Interviewer: The target is a heme-binding protein from Pseudomonadota: MELPTKKVLTLEAAKAAMAACEATANRNGWKVVIAIVDDGGHAILVQRLDGTQWSSIDTALGKARAAIAWKRPTRLLEEMVNTGRTSFLSVPGPFAFLQGAVPVETGGQVIGAIGVSGVKASDDEIVAIAGAAVIT

The starting minibinder is: GEKILDKNLDRTLADVARSLAMIRSYGSKYSGEMEKLRKEIAKMYKELAKLLVLESNIKKLSKKEKKELKKREKKLAKQIKKAKKKVKKAAQ

This is the structural model for those sequences.
Amino acid sequence: MELPTKKVLTLEAAKAAMAACEATANRNGWKVVIAIVDDGGHAILVQRLDGTQWSSIDTALGKARAAIAWKRPTRLLEEMVNTGRTSFLSVPGPFAFLQGAVPVETGGQVIGAIGVSGVKASDDEIVAIAGAAVIT
Amino acid sequence: GEKILDKNLDRTLADVARSLAMIRSYGSKYSGEMEKLRKEIAKMYKELAKLLVLESNIKKLSKKEKKELKKREKKLAKQIKKAKKKVKKAAQ
Repeated sequence: MELPTKKVLTLEAAKAAMAACEATANRNGWKVVIAIVDDGGHAILVQRLDGTQWSSIDTALGKARAAIAWKRPTRLLEEMVNTGRTSFLSVPGPFAFLQGAVPVETGGQVIGAIGVSGVKASDDEIVAIAGAAVIT
Repeated sequence: GEKILDKNLDRTLADVARSLAMIRSYGSKYSGEMEKLRKEIAKMYKELAKLLVLESNIKKLSKKEKKELKKREKKLAKQIKKAKKKVKKAAQ
């Protein structure tokens, strides 16, 4: 029996993604927490930009955890809840089913996620996308 | 600080990246064409980051350097438009 291999989201790659997130947030004046998690949902990096409310810390982590757990942008998970599947909220977490997180992919394989919280959810997502996009 | 780059560049590029990711996520099809587009978008983000660093130091830029910054922005905006069209075609 030969088991498959998987790629690992390394600290070096996470640092590159974090730098892109930070540049995007700073250019727009957005005060956010940026959380990058591995494929098990465990934090690799968490960065709170100065001035960001502390409630964004666990929210960013919860968004990132949800994105990797369902391997999709949390915008889609939020849409599912908002269009009527409120039983989804009973899934044991902690998860934040709120827009602002996206998976990190390489070669078609989801290897982690980035979650962002602190400003409008759609702007949080712009920051997350900027980070995820630099990993190819 | 002074901002001469189009404030919508990062939003526009994010929209293109989001659209490509959604196609790959729902289509269940991974292709070399989509991977090529993903790498093109990554290069656009790298260029945008360089432009943002230059813009943050705009007071130290000469008139020539500011003109070159605007020229690179126009080139990047054109690349983003082309990528947007490619992603739209991939969605059909």

Designer: All structures and outcomes here are model predictions, not experimental measurements.

Interviewer: The first round changes the binder's aspartate 10 to serine and tyrosine 26 to serine. What happens?

Designer: Asp10 hydrogen-bonds to target Asn28, and Tyr26 rests against target Leu76. The variant underperforms the starting design in silico. Ser10 only grazes the target, Ser26 has no stable contact, and binder Met22 leaves Leu76. Both serines may be too short.

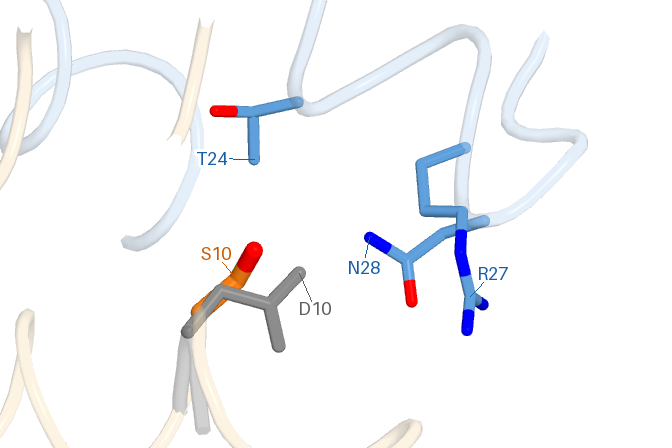
Aspartate 10 (gray) to serine (orange), with target Thr24, Arg27 and Asn28 in blue. Here and below, any dashes link polar atoms that lie close in one sampled model; the text follows the consensus of the predictions, so the two can differ.

Interviewer: Back on the starting design, what about aspartate 10 to serine, arginine 24 to glutamate and glutamate 55 to glutamine?

Designer: Besides Asp10's hydrogen bond, Arg24 and Glu55 form salt bridges with target Glu105 and Arg27, respectively. This set is computed to be highly unfavorable, with no reliable binding pose. Reversing one charge and neutralizing another plausibly breaks both bridges.

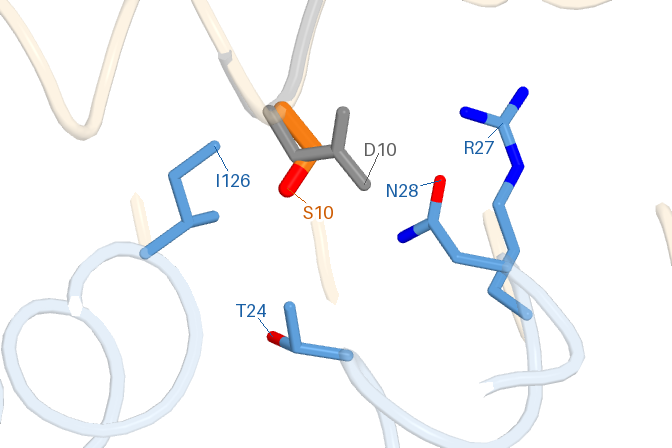
Aspartate 10 to serine, overlaid on the earlier pose, with target Thr24, Arg27, Asn28 and Ile126.

Interviewer: And aspartate 6 to leucine, alanine 17 to isoleucine and glutamate 55 to aspartate?

Designer: Asp6's backbone and Glu55's side chain both engage target Arg27, while Ala17 brushes target Ile129. The result is far inferior by the score. The binder cannot be placed confidently, so contacts don't reveal which mutation is responsible.

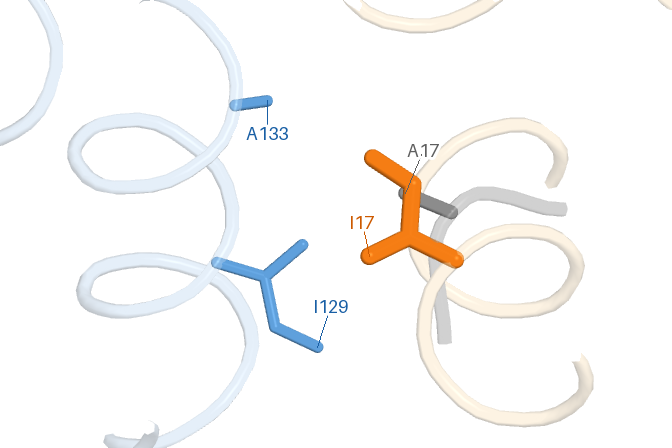
Alanine 17 to isoleucine, beside target Ile129 and Ala133.

Interviewer: What does lysine 3 to aspartate do alone?

Designer: Lys3, in the binder's opening loop, hydrogen-bonds to the backbone of target Arg27. The mutation is predicted to diminish binding. Asp3 finds no lasting partner and the pose shifts, adding some packing but costing binder Leu5 its backbone bond to Arg27, and binder Arg11 and Arg18 their hold on target Ile126 and Ile129. Lysine probably helps anchor the loop.

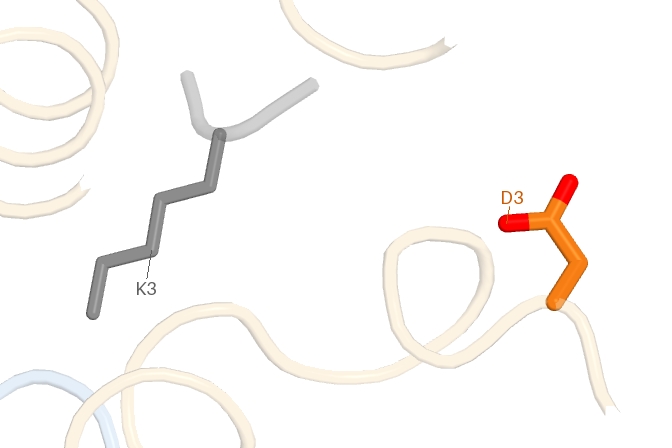
Lysine 3 to aspartate, with the old binder overlaid on the new pose and no target residue near enough to draw.

Interviewer: How about aspartate 6 to glutamine with alanine 14 to leucine?

Designer: Asp6 has that backbone bond to target Arg27, and Ala14, in the first helix, sits against target Ile126. The pair underperforms badly in silico and yields no dependable pose. Leucine may not fit where a methyl group does, though that mutation isn't isolated.

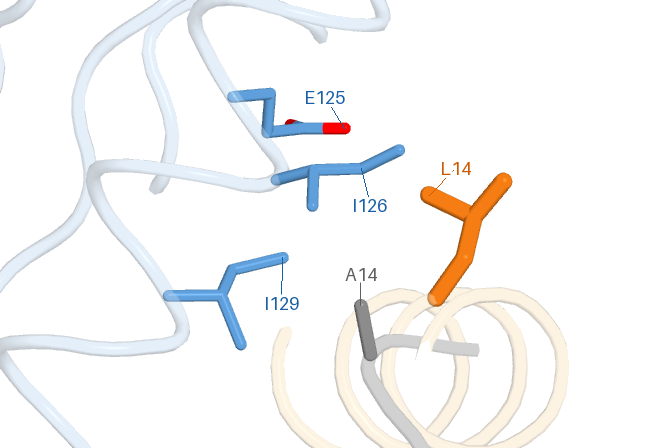
Alanine 14 to leucine, near target Glu125, Ile126 and Ile129.

Interviewer: And arginine 11 to asparagine?

Designer: Arg11 forms a salt bridge with target Asp123 and lies against target Ile126. The change is computed to be unfavorable. Asn11 only skims Ile126, and binder Leu5 and Glu55 lose their bonds to target Arg27. This position seems to need a longer side chain.

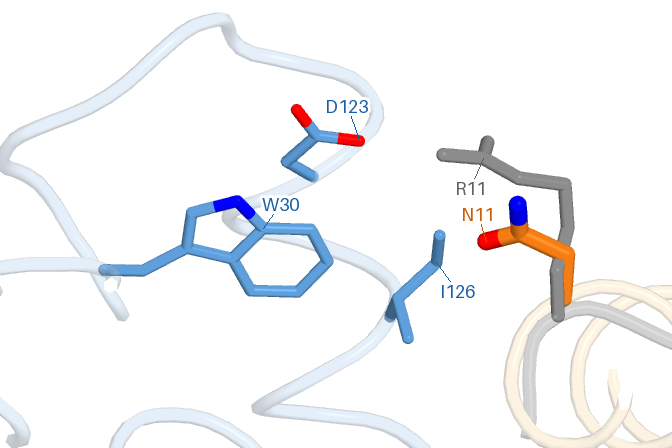
Arginine 11 to asparagine, with target Trp30, Asp123 and Ile126.

Interviewer: This round combines arginine 18 to lysine, arginine 24 to histidine and arginine 38 to asparagine. How does it fare?

Designer: Arg18 pairs with target Glu125 and touches target Ile129, close to the like charge of target Arg75. Arg24 pairs with target Glu105. Arg38, in the second helix, hydrogen-bonds to the target backbone at Glu105 and Ile135. Replacing all three is predicted to diminish binding sharply. No trustworthy pose emerges, perhaps because the shorter replacements miss those partners.

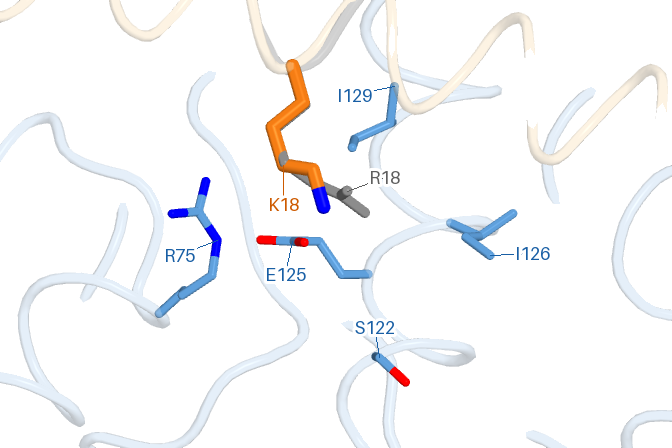
Arginine 18 to lysine, facing target Arg75, Glu125 and Ile129.

Interviewer: What about aspartate 10 to glutamate with alanine 17 to serine?

Designer: Asp10 bonds to target Asn28, and Ala17 scarcely reaches target Ile129. By the score, the variant is inferior to the start. Glu10 keeps the hydrogen bond and adds packing and a salt bridge with target Arg27, while Ser17 stays marginal. These contacts don't explain the decline.

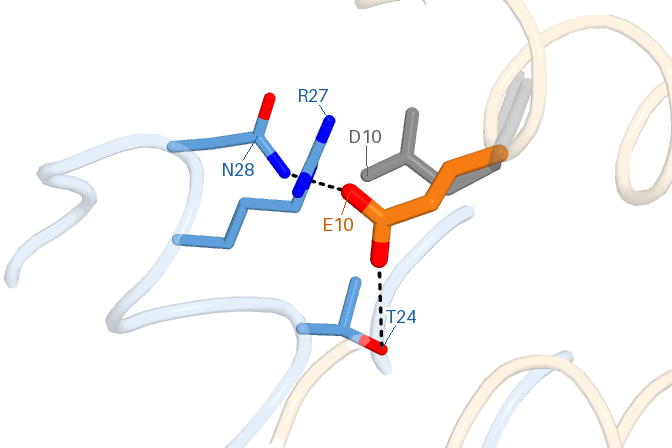
Aspartate 10 to glutamate, with target Thr24, Arg27 and Asn28.

Interviewer: And alanine 14 to phenylalanine with arginine 38 to threonine?

Designer: Ala14 nestles against target Ile126, while Arg38 holds the target backbone and leans on target Thr136. Together the mutations are computed to be strongly unfavorable, leaving the pose uncertain. Crowding at 14 and lost hydrogen bonds at 38 could both contribute.

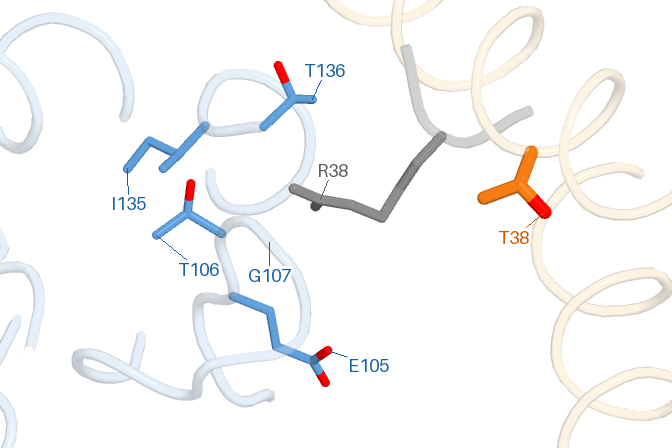
Arginine 38 to threonine, near target Glu105, Ile135 and Thr136.

Interviewer: What comes of tyrosine 45 to phenylalanine?

Designer: Tyr45, in the second helix, covers target Ala130 and Ala133. This variant outperforms the start in silico and becomes the best design so far. Phe45 keeps both contacts and binder Lys46 gains target Val134, although binder Met22 leaves target Leu76. The nonpolar patch probably suits a ring without a hydroxyl.

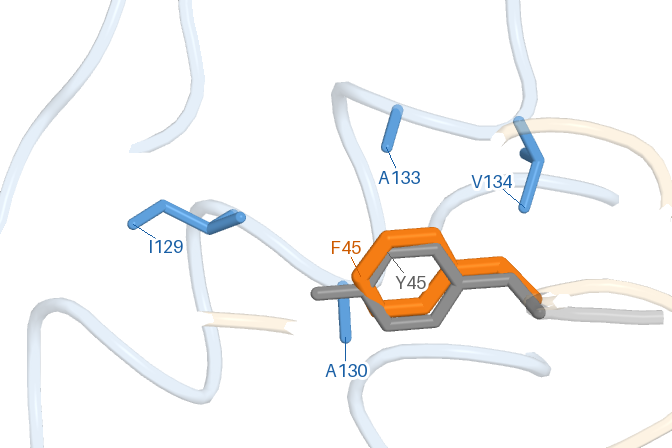
Tyrosine 45 to phenylalanine, against target Ile129, Ala130, Ala133 and Val134.

Interviewer: With Phe45 carried forward, what about arginine 38 to histidine?

Designer: Arg38 bonds to the backbone of target Glu105 and Ile135. Histidine is markedly inferior by the score. It makes only glancing contact there, and binder Tyr30 loses target Gly107, though binder Ala42 gains target Thr136. This lone mutation suggests that arginine's reach and hydrogen-bond donors matter.

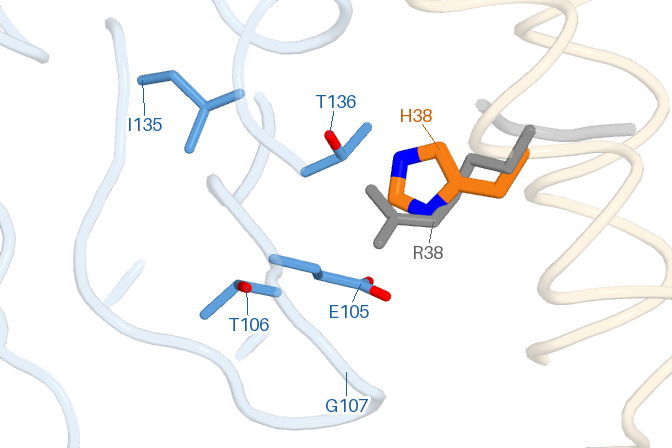
Arginine 38 to histidine, with target Glu105, Gly107, Ile135 and Thr136.

Interviewer: And aspartate 10 to glutamate with arginine 18 to tyrosine?

Designer: Asp10 bonds to target Asn28, and Arg18 sits among target Arg75, Glu125 and Ile129. In silico, the pair underperforms the best design so far. Glu10 adds a salt bridge to target Arg27, Tyr18 lies against target Pro73, Arg75, Glu125 and Ile129, and binder Arg11 loses a contact with target Trp30. The contacts offer no clear reason.

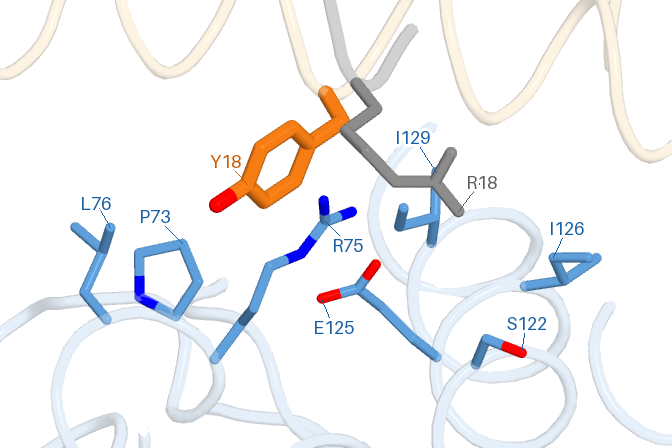
Arginine 18 to tyrosine, among target Pro73, Arg75, Glu125 and Ile129.

Interviewer: What does alanine 14 to phenylalanine do by itself?

Designer: Ala14 fits against target Ile126. The mutation is predicted to diminish binding greatly, and no credible pose remains. The likely cause is that binder and target helices approach too closely here to admit a ring, which also fits the earlier leucine variant.

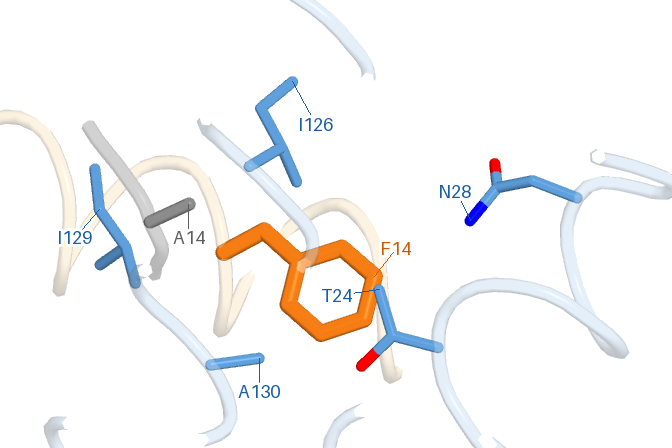
Alanine 14 to phenylalanine, with target Thr24, Asn28, Ile126, Ile129 and Ala130.

Interviewer: How about leucine 5 to aspartate, arginine 38 to aspartate and lysine 39 to histidine?

Designer: Leu5's backbone bonds to target Arg27. Arg38 holds the target backbone and, like Lys39, touches target Thr136. The trio is computed to be very unfavorable, with no settled pose. Aspartate cannot donate arginine's hydrogen bonds and may repel target Glu105, though the other mutations could contribute.

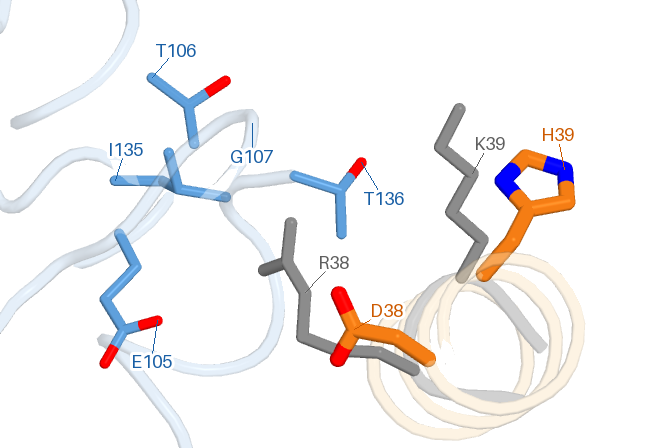
Arginine 38 to aspartate and lysine 39 to histidine, overlaid on the earlier pose, with target Glu105, Ile135 and Thr136.

Interviewer: And phenylalanine 45 to valine?

Designer: Phe45 spans target Ala130 and Ala133. Valine underperforms severely in silico, leaving the binder's placement unresolved. Being hydrophobic is apparently not enough, and reaching those small alanines probably takes a large side chain.

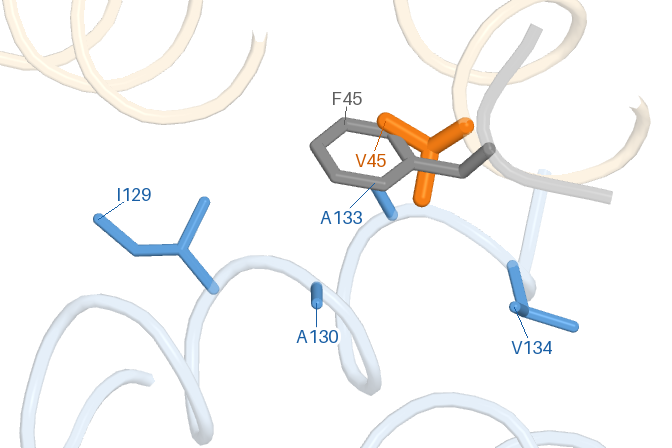
Phenylalanine 45 to valine, opposite target Ile129, Ala130, Ala133 and Val134.

Interviewer: What about arginine 11 to lysine with arginine 18 to tyrosine?

Designer: Arg11 touches target Trp30 and Ile126 and pairs with target Asp123, while Arg18 pairs with target Glu125 beside target Arg75. The combination is predicted to boost binding, and both mutations join Phe45 in the best design so far. Lys11 retains only Ile126, and Tyr18 again meets target Pro73, Arg75, Glu125 and Ile129. Binder Met22 regains target Leu76, and binder Tyr26 reaches target Pro73 and Pro103. Trading charge repulsion for aromatic packing may help, but Tyr18 also appears in a losing pair, so neither mutation earns sole credit.

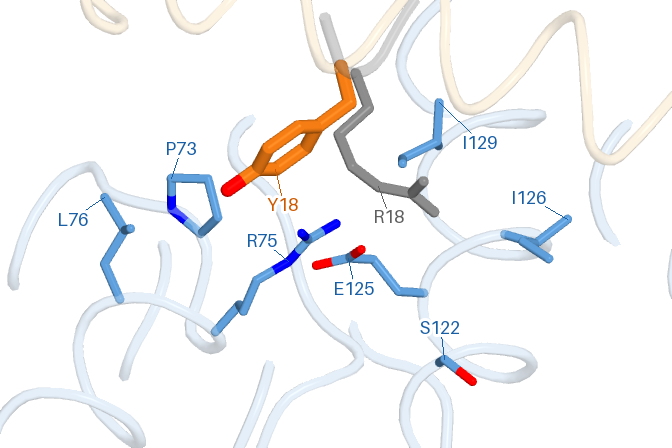
Arginine 18 to tyrosine, with target Pro73, Arg75, Leu76, Glu125 and Ile129.

Interviewer: From there, what of aspartate 10 to glutamate, alanine 17 to tyrosine and alanine 21 to tyrosine?

Designer: Asp10 contacts target Thr24 and Asn28, Ala17 grazes target Ile129 and Ala133, and Ala21 has no consistent partner. The variant is superior by the score, so all three mutations are kept. Glu10 holds Asn28 and forms a salt bridge with target Arg27, Tyr17 covers Ile129 and Ala133, and Tyr21 takes over target Pro73 and Pro103. Binder Tyr26 moves to target Leu76, and binder Phe45 gains Ile129 as binder Tyr18 releases it. The new rings plausibly fill empty space, though no mutation is isolated.

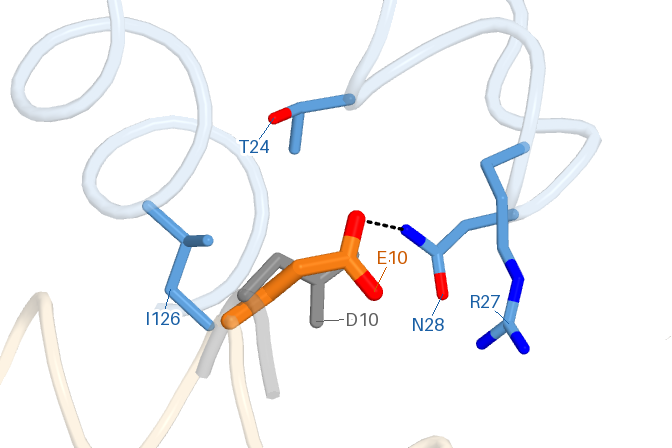
Aspartate 10 to glutamate, beside target Thr24, Arg27, Asn28 and Ile126.

Interviewer: And lysine 7 to glutamate, lysine 11 to tyrosine and arginine 38 to tryptophan?

Designer: Lys7 brushes target Arg27, and Lys11 rests on target Ile126. Arg38 now pairs with target Glu105 and bonds to the backbone of target Ala133 and Ile135. By the score, this set is far inferior to the best design so far. Glu7 remains peripheral and Tyr11 adds target Trp30, but Trp38 makes no persistent contact. Losing the arginine's bonds is the likeliest cause.

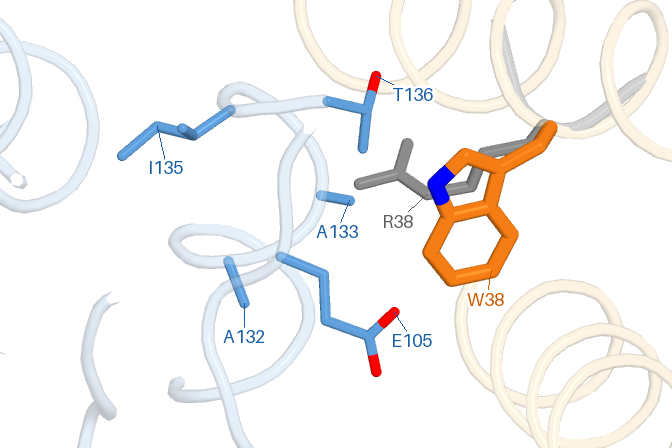
Arginine 38 to tryptophan, with target Glu105, Ala133 and Ile135.

Interviewer: Which design is best overall?

Designer: The design from round seventeen, which far outperforms the start in silico, carries Glu10, Lys11, Tyr17, Tyr18, Tyr21 and Phe45: GEKILDKNLEKTLADVYYSLYMIRSYGSKYSGEMEKLRKEIAKMFKELAKLLVLESNIKKLSKKEKKELKKREKKLAKQIKKAKKKVKKAAQ

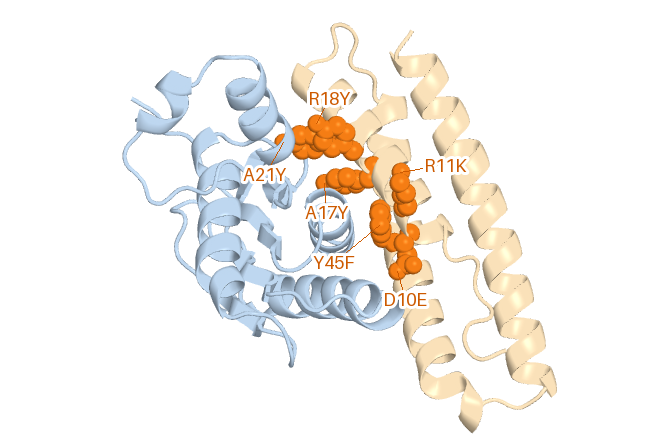
The final complex, with the target pale blue, the binder pale orange and side chains that differ from the start as orange spheres.

Interviewer: What does this target want from a binder?

Designer: The predictions favor aromatic rings over two nonpolar patches: binder Phe45 and Tyr17 on the target helix around Ile129 and Ala133, and binder Tyr18, Tyr21 and Tyr26 around target Pro73, Leu76 and Pro103. Against target Ile126, they favor a tiny residue at binder position 14 and a long one at 11.

They also favor polar anchors at either end, with binder Lys3, Glu10 and Glu55 around target Arg27, and binder Arg24 and Arg38 at target Glu105. The evidence is clearest where mutations come singly, and there the predictions argue against aspartate at 3, asparagine at 11 and, most strongly, bulk at 14, a small side chain at 45 or replacing the arginine at 38.